# A helical minibinder on a methylated-DNA methyltransferase

The starting design is a 79-residue minibinder that lies against methylated-DNA--[protein]-cysteine S-methyltransferase, a DNA repair protein from Gammaproteobacteria.

Target sequence: MSREVVRQLRAYFTDPQWQFSLPVTPQGTPFQQRVWQFMCSIPVGETRRYGDVAQALNSAPRAVGGACRHNPVPLVVPCHRIVAANGLGGFNGCRDGAELAFKQWLLKHERA

Starting design: YLEQVRRKHGEELARIFERMVRDYGLTPMEVMIKFPMAHALAMVFHYYGLSAREGYDFFRSMGKSEDDFLAFLFFYRRL

The predicted pose of the binder on its target:
């Protein structure tokens, strides 16, 4: 398992089109798991808006943002692919520039 | 905090951490802000049960700096 995880992490950072194929069943509330499952369905290089995800899950954007913040397995569960209507939003909803810069880097990497 | 790093991860890693605090003047919170990739990778390694040694090897193989690994180790240990 550990060699496969490392192999796919390396592949992701080398190949902008890499799609993770690792087992992931993070523990959380049923709602958190629904949001994380939705994230895993977003193709590499694409994004979805918090409001659209919330509507699909019969919820609210703030609740979706909370689930994004609680994601225990970033990159593999791609919380960076959910963005605000007016831009990236924060990494964790409203965080500062360093986290936003990383989110921008990931999205730019995936679109290369 | 430095003594914890020495005890768990060896003297070389403690020297790297001390350098980060000294040279950048950063608190643990400021390290998180500066190195979000290291934080994300620490979470992935923790989730899949990968060791800090495997993290060192990964960062080294990817050509990342010692500071990137130290930030990873800082976050990894706090999980």
């Amino acid at each position: 398992m550990s060699r496969e995880v490392v192999r796919q992490l390396r592949a992701y950072f080398t190949d902008p089109q890499w799609q993770f194929s690792l087992p992931v069943t993070p523990q959380g509330t049923p709602f958190q798991q629904r949001v994380w499952q939705f994230m895993c369905s977003i193709p590499v290089g694409e994004t979805r808006r918090y409001g659209d995800v919330a509507q699909a899950l019969n919820s609210a954007p703030r609740a979706v943002g909370g689930a994004c913040r609680h994601n225990p397995v970033p990159l593999v569960v791609p919380c960076h692919r959910i963005v605000a209507a007016n831009g990236l939003g924060g990494f964790n909803g409203c965080r500062d520039g360093a986290e936003l810069a990383f989110k921008q880097w990931l999205l730019k990497h995936e679109r290369a | 905090y430095l003594e914890q790093v020495r005890r768990k991860h060896g003297e070389e890693l403690a020297r790297i951490f001390e350098r980060m605090v000294r040279d950048y003047g950063l608190t643990p919170m400021e390290v998180m802000i500066k190195f979000p990739m290291a934080h994300a990778l620490a979470m992935v390694f923790h989730y899949y049960g990968l060791s800090a040694r495997e993290g060192y090897d990964f960062f080294r193989s990817m050509g990342k700096s010692e500071d990137d690994f130290l930030a990873f180790l800082f976050f990894y240990r706090r999980l």

The binder's third helix supplies most of the interface. At one end, its Ile33, Pro36 and Met37 meet target Ala98, Phe102, Trp105 and Phe13. In the middle, binder Ala40, Leu41 and Val44 cover a nonpolar patch that includes target Leu9 and Pro74. At the other end, binder Tyr47 and Tyr48 hydrogen-bond to the backbone of a target loop. The fourth helix runs alongside target Ser2, Val6 and Arg10.

All structures and changes in binding described here are predictions, and none has been measured. Each candidate is built from the best design so far and compared with it.

## The face of the third helix

The candidate p.Ala40Gln + p.Leu41Arg + p.Tyr47Asp is strongly disfavored by the calculation. Originally, binder Ala40 rests on target Pro74 and Phe102, Leu41 on Leu9 and Phe13, and Tyr47 on Val24, Pro26 and Val73. The candidate cannot be placed reliably, so its contacts are unknown. Polar and charged groups probably suit this greasy surface poorly, though no single substitution can be blamed.

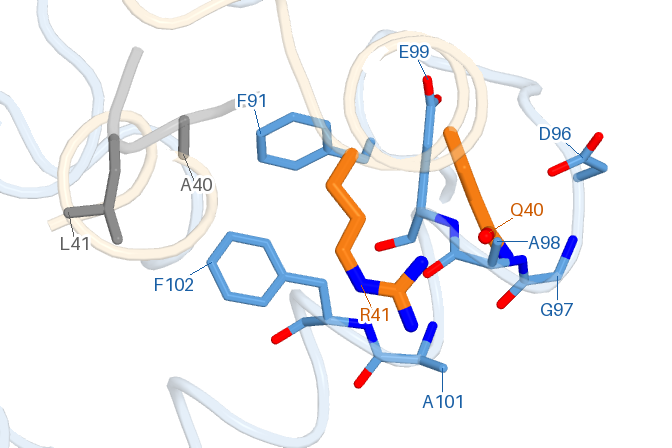
Substitutions p.Leu41Arg and p.Ala40Gln are laid onto the earlier pose, with old side chains gray, new ones orange and target residues, including Ala98, Glu99 and Phe102, blue. Dashes in these pictures mark polar contacts in a single prediction; only those that persist from model to model count as bonds in the text.

## The fourth helix and target Arg10

With p.His9Tyr + p.Ser61Asp, predicted binding is essentially unchanged. Binder position 9 has no lasting contact with the target in either form. At position 61, a hydrogen bond to target Arg10 becomes a salt bridge.

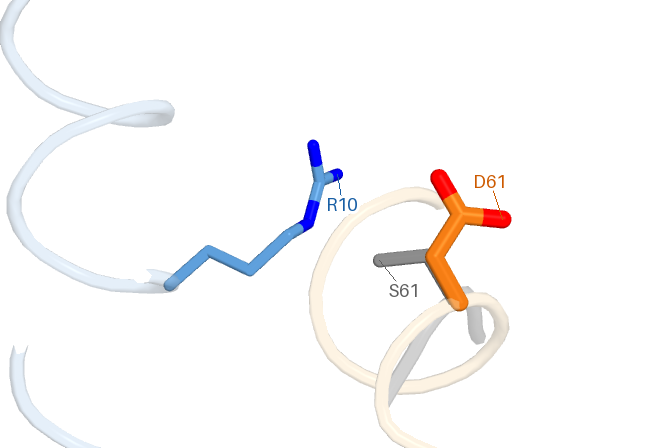
The site of p.Ser61Asp is shown with target Arg10.

Alone, p.Ser61Asp is also neutral in the calculation, and the starting design is retained. The salt bridge to target Arg10 forms again, but its attraction may only repay the cost of stripping water from the charges.

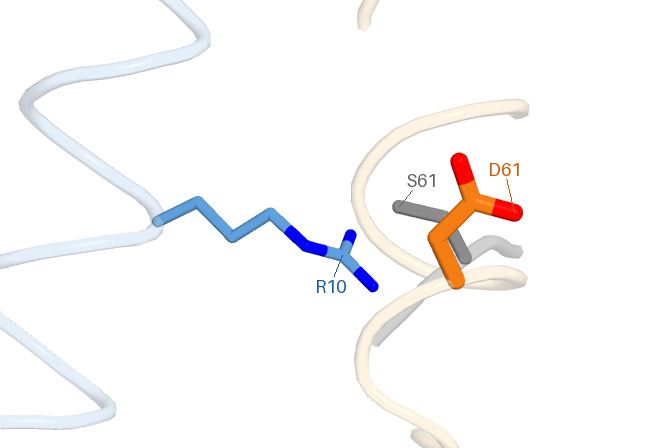
Target Arg10 appears beside the single substitution p.Ser61Asp.

The calculation favors p.Ile33Gln + p.Phe58Tyr, which becomes the best design so far. Binder Gln33 still touches target Ala98, while Tyr58 keeps target Leu9 and Arg10 but leaves Val6. Elsewhere, binder Met37 reaches target Leu106, and Ser61 adds a backbone hydrogen bond with Arg10. These adjustments may explain the gain, but neither substitution is tested separately.

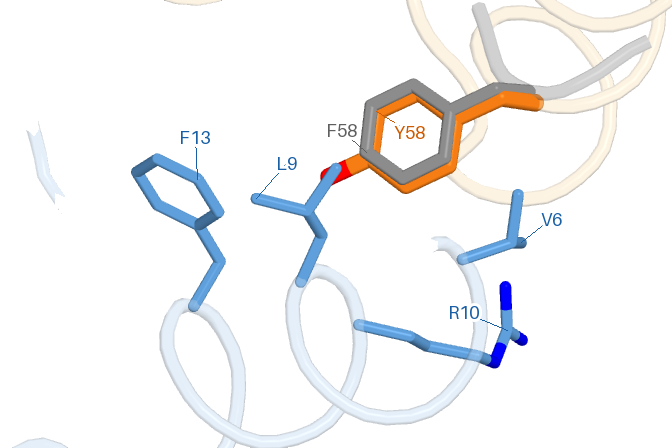
Substitution p.Phe58Tyr is drawn with target Val6, Leu9, Arg10 and Phe13.

## The central patch and its margins

Next, p.Leu41Val is disfavored by the calculation. Leucine lies against target Leu9 and Phe13, which the shorter valine only grazes. Binder Met37 also loses target Phe102 and Leu106, and Ala40 loses Pro74. The position seems to need reach as well as nonpolar character.

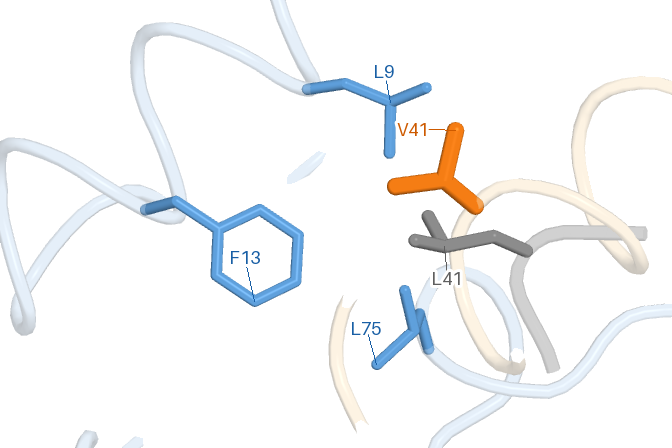
Target Leu9, Phe13 and Leu75 surround p.Leu41Val.

The combination p.Leu41Val + p.Glu54His + p.Ser61Ile is heavily disfavored. Valine again falls short, and binder His54 and Ile61 merely touch target Ser2 and Arg10, where their predecessors made hydrogen bonds. Binder Met37 now loses target Trp105 as well. The larger penalty suggests that one or both added substitutions do further harm.

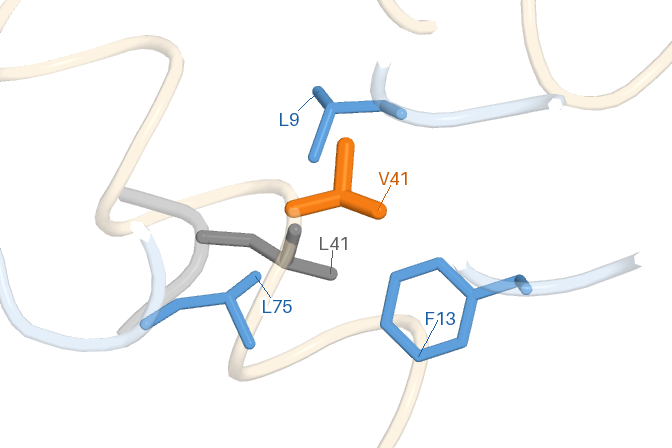
This candidate's p.Leu41Val is shown near target Leu9, Phe13 and Leu75.

The calculation disfavors p.Met43Lys + p.Leu50Ala. Binder Lys43 keeps its hold on target Pro72 and Pro74 and adds a hydrogen bond to the Asn71 backbone. However, binder Ala50 no longer reaches target Val5, and Tyr47 loses Val24. Lost packing may outweigh the new bond, although the two substitutions cannot be separated.

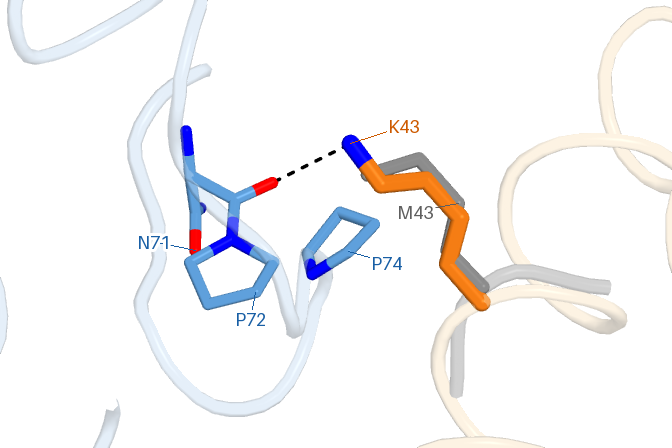
Substitution p.Met43Lys appears with target Asn71, Pro72 and Pro74.

## Around target Phe102, and outlying binder positions

The substitution p.Pro36Leu is strongly favored by the calculation and is carried forward. In the preceding design, binder Pro36 touches target Ala101. Leucine instead spans Ala98, Glu99 and Phe102. Nearby, binder Met29 gains target Gly97 and Gln33 moves from Ala98 to Ala101, while Met37 loses Leu106 and Ala40 loses Phe102. Leucine probably covers this target helix more fully. It also supplies the backbone NH that proline lacks, which may steady the binder's own helix.

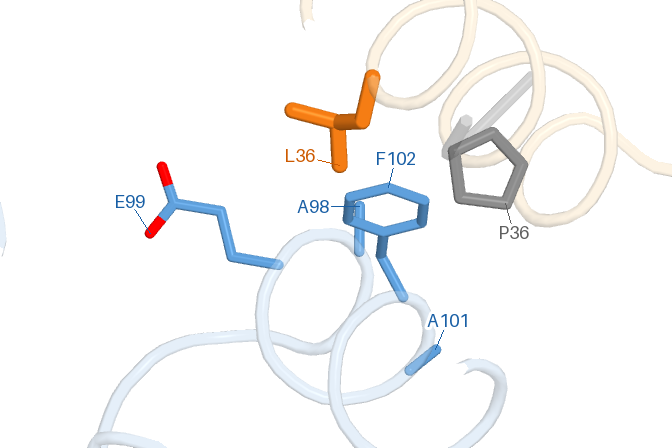
The site of p.Pro36Leu faces target Ala98, Glu99, Ala101 and Phe102.

The calculation is indifferent to p.Ala71Thr, which is not kept. Neither side chain, on the binder's fifth helix, makes a persistent contact with the target.

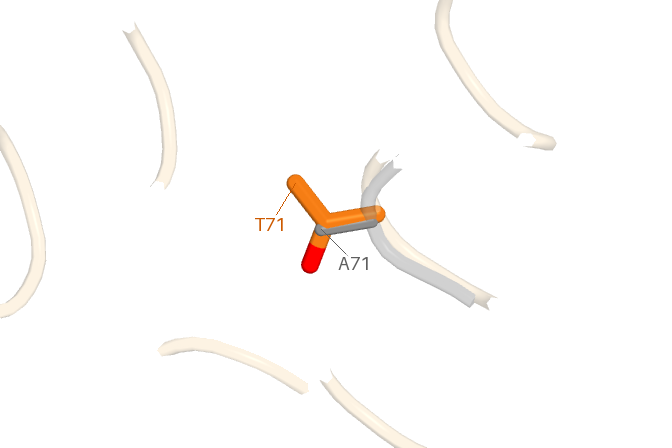
Substitution p.Ala71Thr is shown with no target residue near enough to draw.

The candidate p.Tyr1Leu + p.Met37Leu + p.Tyr58Lys is sharply disfavored. Binder position 1 gives up only a glancing contact. Leu37 retains target Phe13 and Phe102 but misses Trp105. Binder Lys58 trades target Leu9 and Arg10 for Val6 and brings its positive charge near Arg3. Reduced packing and repulsion are both plausible causes.

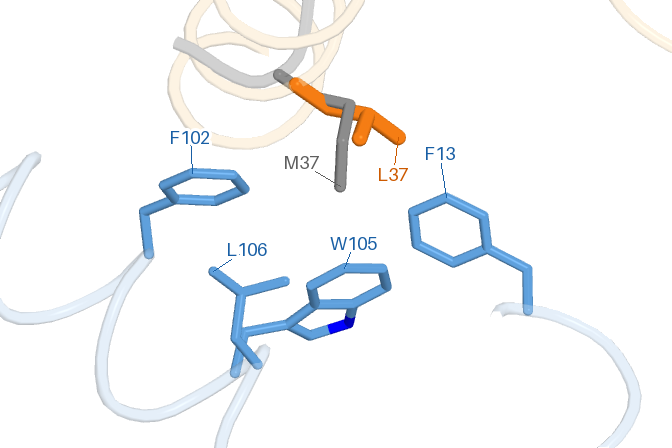
Target Phe13, Phe102, Trp105 and Leu106 are drawn around p.Met37Leu.

Together, p.Tyr1Met + p.Arg15Asn + p.Gln33Ile are favored by the calculation, and all three enter the best design so far. Binder Met1 and Asn15 have no stable target partners. Where Gln33 touches only target Ala101, the restored isoleucine also reaches Phe102 and Trp105. Binder Met29 gains target Ala101, and Ala40 gains Leu75 and Phe102. The contacts point toward position 33 without isolating it. Isoleucine here met only target Ala98 in the starting design, so its partners appear to depend on its surroundings.

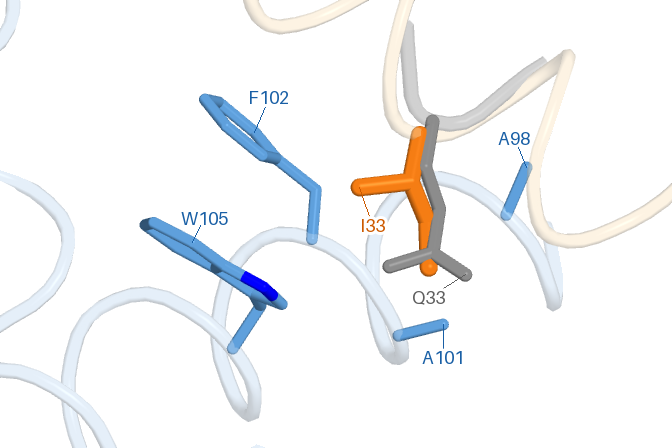
Substitution p.Gln33Ile is shown with target Ala98, Ala101, Phe102 and Trp105.

The calculation strongly disfavors p.Met37Phe + p.Phe45Val. Binder Phe37, like leucine before it, keeps target Phe13 and Phe102 but loses Trp105, while Val45 lets go of Leu9. Binder Ile33 also loses both of its aromatic partners. Flexible, unbranched methionine may fit among these rings better than either replacement, but the shortening at position 45 could also be responsible.

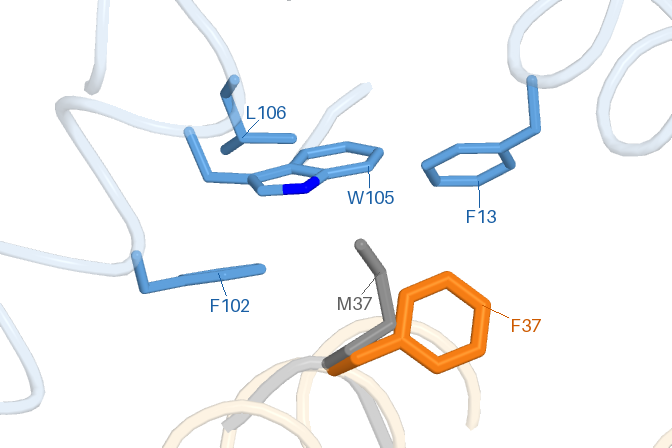
The site of p.Met37Phe lies among target Phe13, Phe102, Trp105 and Leu106.

For p.Ile33Val, the calculation shows no clear preference, so isoleucine stays. Valine keeps target Ala101 and Phe102 and loses Trp105, suggesting that this position need not reach the tryptophan.

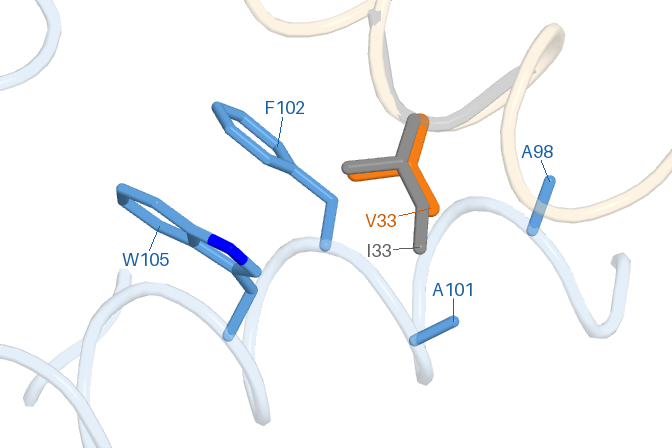
Target Ala98, Ala101, Phe102 and Trp105 accompany p.Ile33Val.

## The target's amino-terminal helix and nearby loop

The candidate p.Tyr48Ala + p.Leu50Ala + p.Glu54Arg is disfavored by a wide margin. Removing binder Tyr48 sacrifices packing against target Val5 and Leu22, along with a hydrogen bond to the Pro23 backbone. Binder Ala50 also loses target Val5. Arg54 forfeits the hydrogen bond to target Ser2 and sits near the like charge of target Arg3. The whole binder shifts, plausibly because several anchors vanish at once.

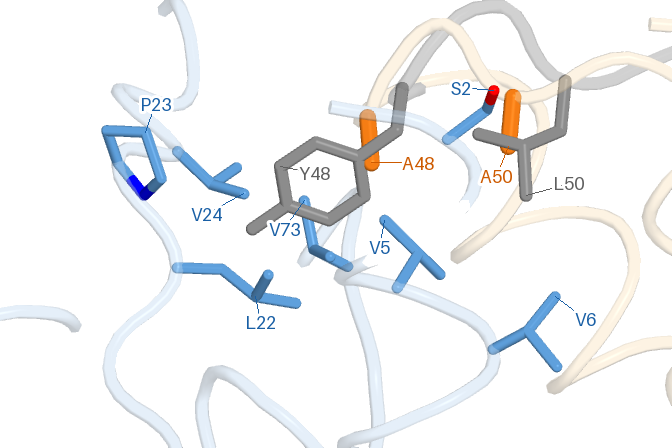
Substitutions p.Tyr48Ala and p.Leu50Ala appear with target residues including Ser2, Val5, Leu22 and Pro23.

The calculation also weighs heavily against p.Leu41Trp + p.Leu50Trp + p.Tyr58Ile. Binder Trp41 keeps target Leu9 and exchanges Leu75 for Phe13, while Trp50 adds Val6 and Leu9 to its partners. Binder Ile58, however, leaves target Leu9 and Arg10 for Val6, and Ile33 and Ala40 lose Trp105 and Phe102, respectively. The bulky rings may disturb how the helix seats, or the missing tyrosine may matter more.

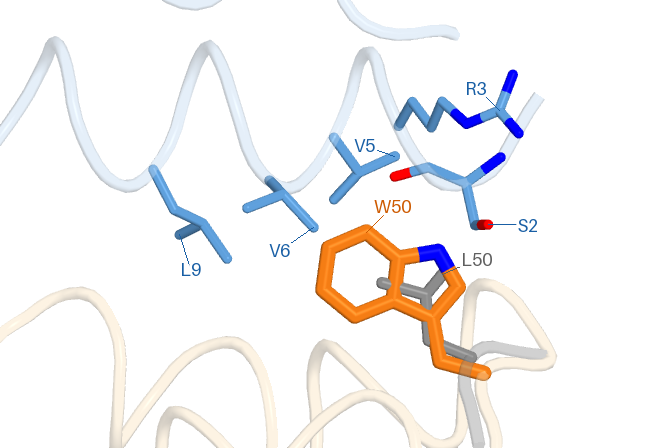
Substitution p.Leu50Trp is drawn beside target Ser2, Arg3, Val5, Val6 and Leu9.

The substitution p.Glu54Asp is neither favored nor disfavored, and glutamate remains. The shorter aspartate only brushes target Ser2, so the hydrogen bond made by binder Glu54 appears to contribute little.

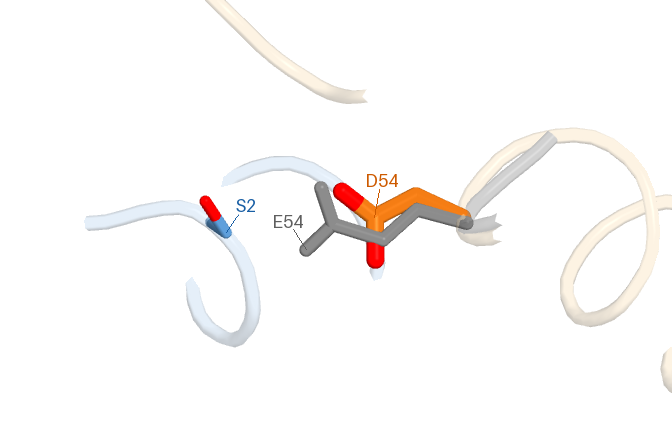
The site of p.Glu54Asp is shown with target Ser2.

## The interface as a whole

The best design overall carries p.Tyr1Met + p.Arg15Asn + p.Pro36Leu + p.Phe58Tyr, with position 33 returned to isoleucine. It is strongly favored over the start, and its interface is predicted with confidence.

Final design: MLEQVRRKHGEELANIFERMVRDYGLTPMEVMIKFLMAHALAMVFHYYGLSAREGYDYFRSMGKSEDDFLAFLFFYRRL

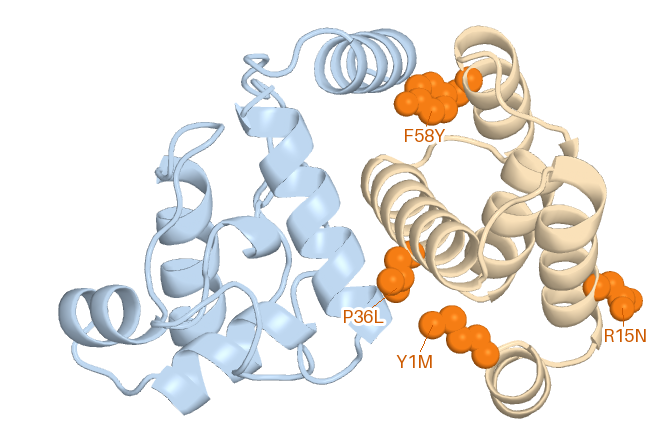
The final complex shows the target in pale blue and the binder in pale orange, with side chains that differ from the start as orange spheres.

Against this target, the predictions favor a continuous, closely fitted nonpolar helix face. The clearest evidence is for leucine at binder position 36, against target Ala98, Glu99 and Phe102, and at position 41, reaching target Leu9. Binder position 33 accepts isoleucine or valine. Combined substitutions support, less directly, a small Ala40, a flexible Met37, nonpolar Met43 and Leu50, and aromatic rings at 45, 47, 48 and 58, with Tyr47 and Tyr48 also bonding to the target's backbone.

At the polar margin, the predictions tolerate either acidic residue at binder position 54 and serine or aspartate at 61. They argue against charges in the central patch, positive side chains near target Arg3, trimming the central anchors, and crowding in several large rings at once.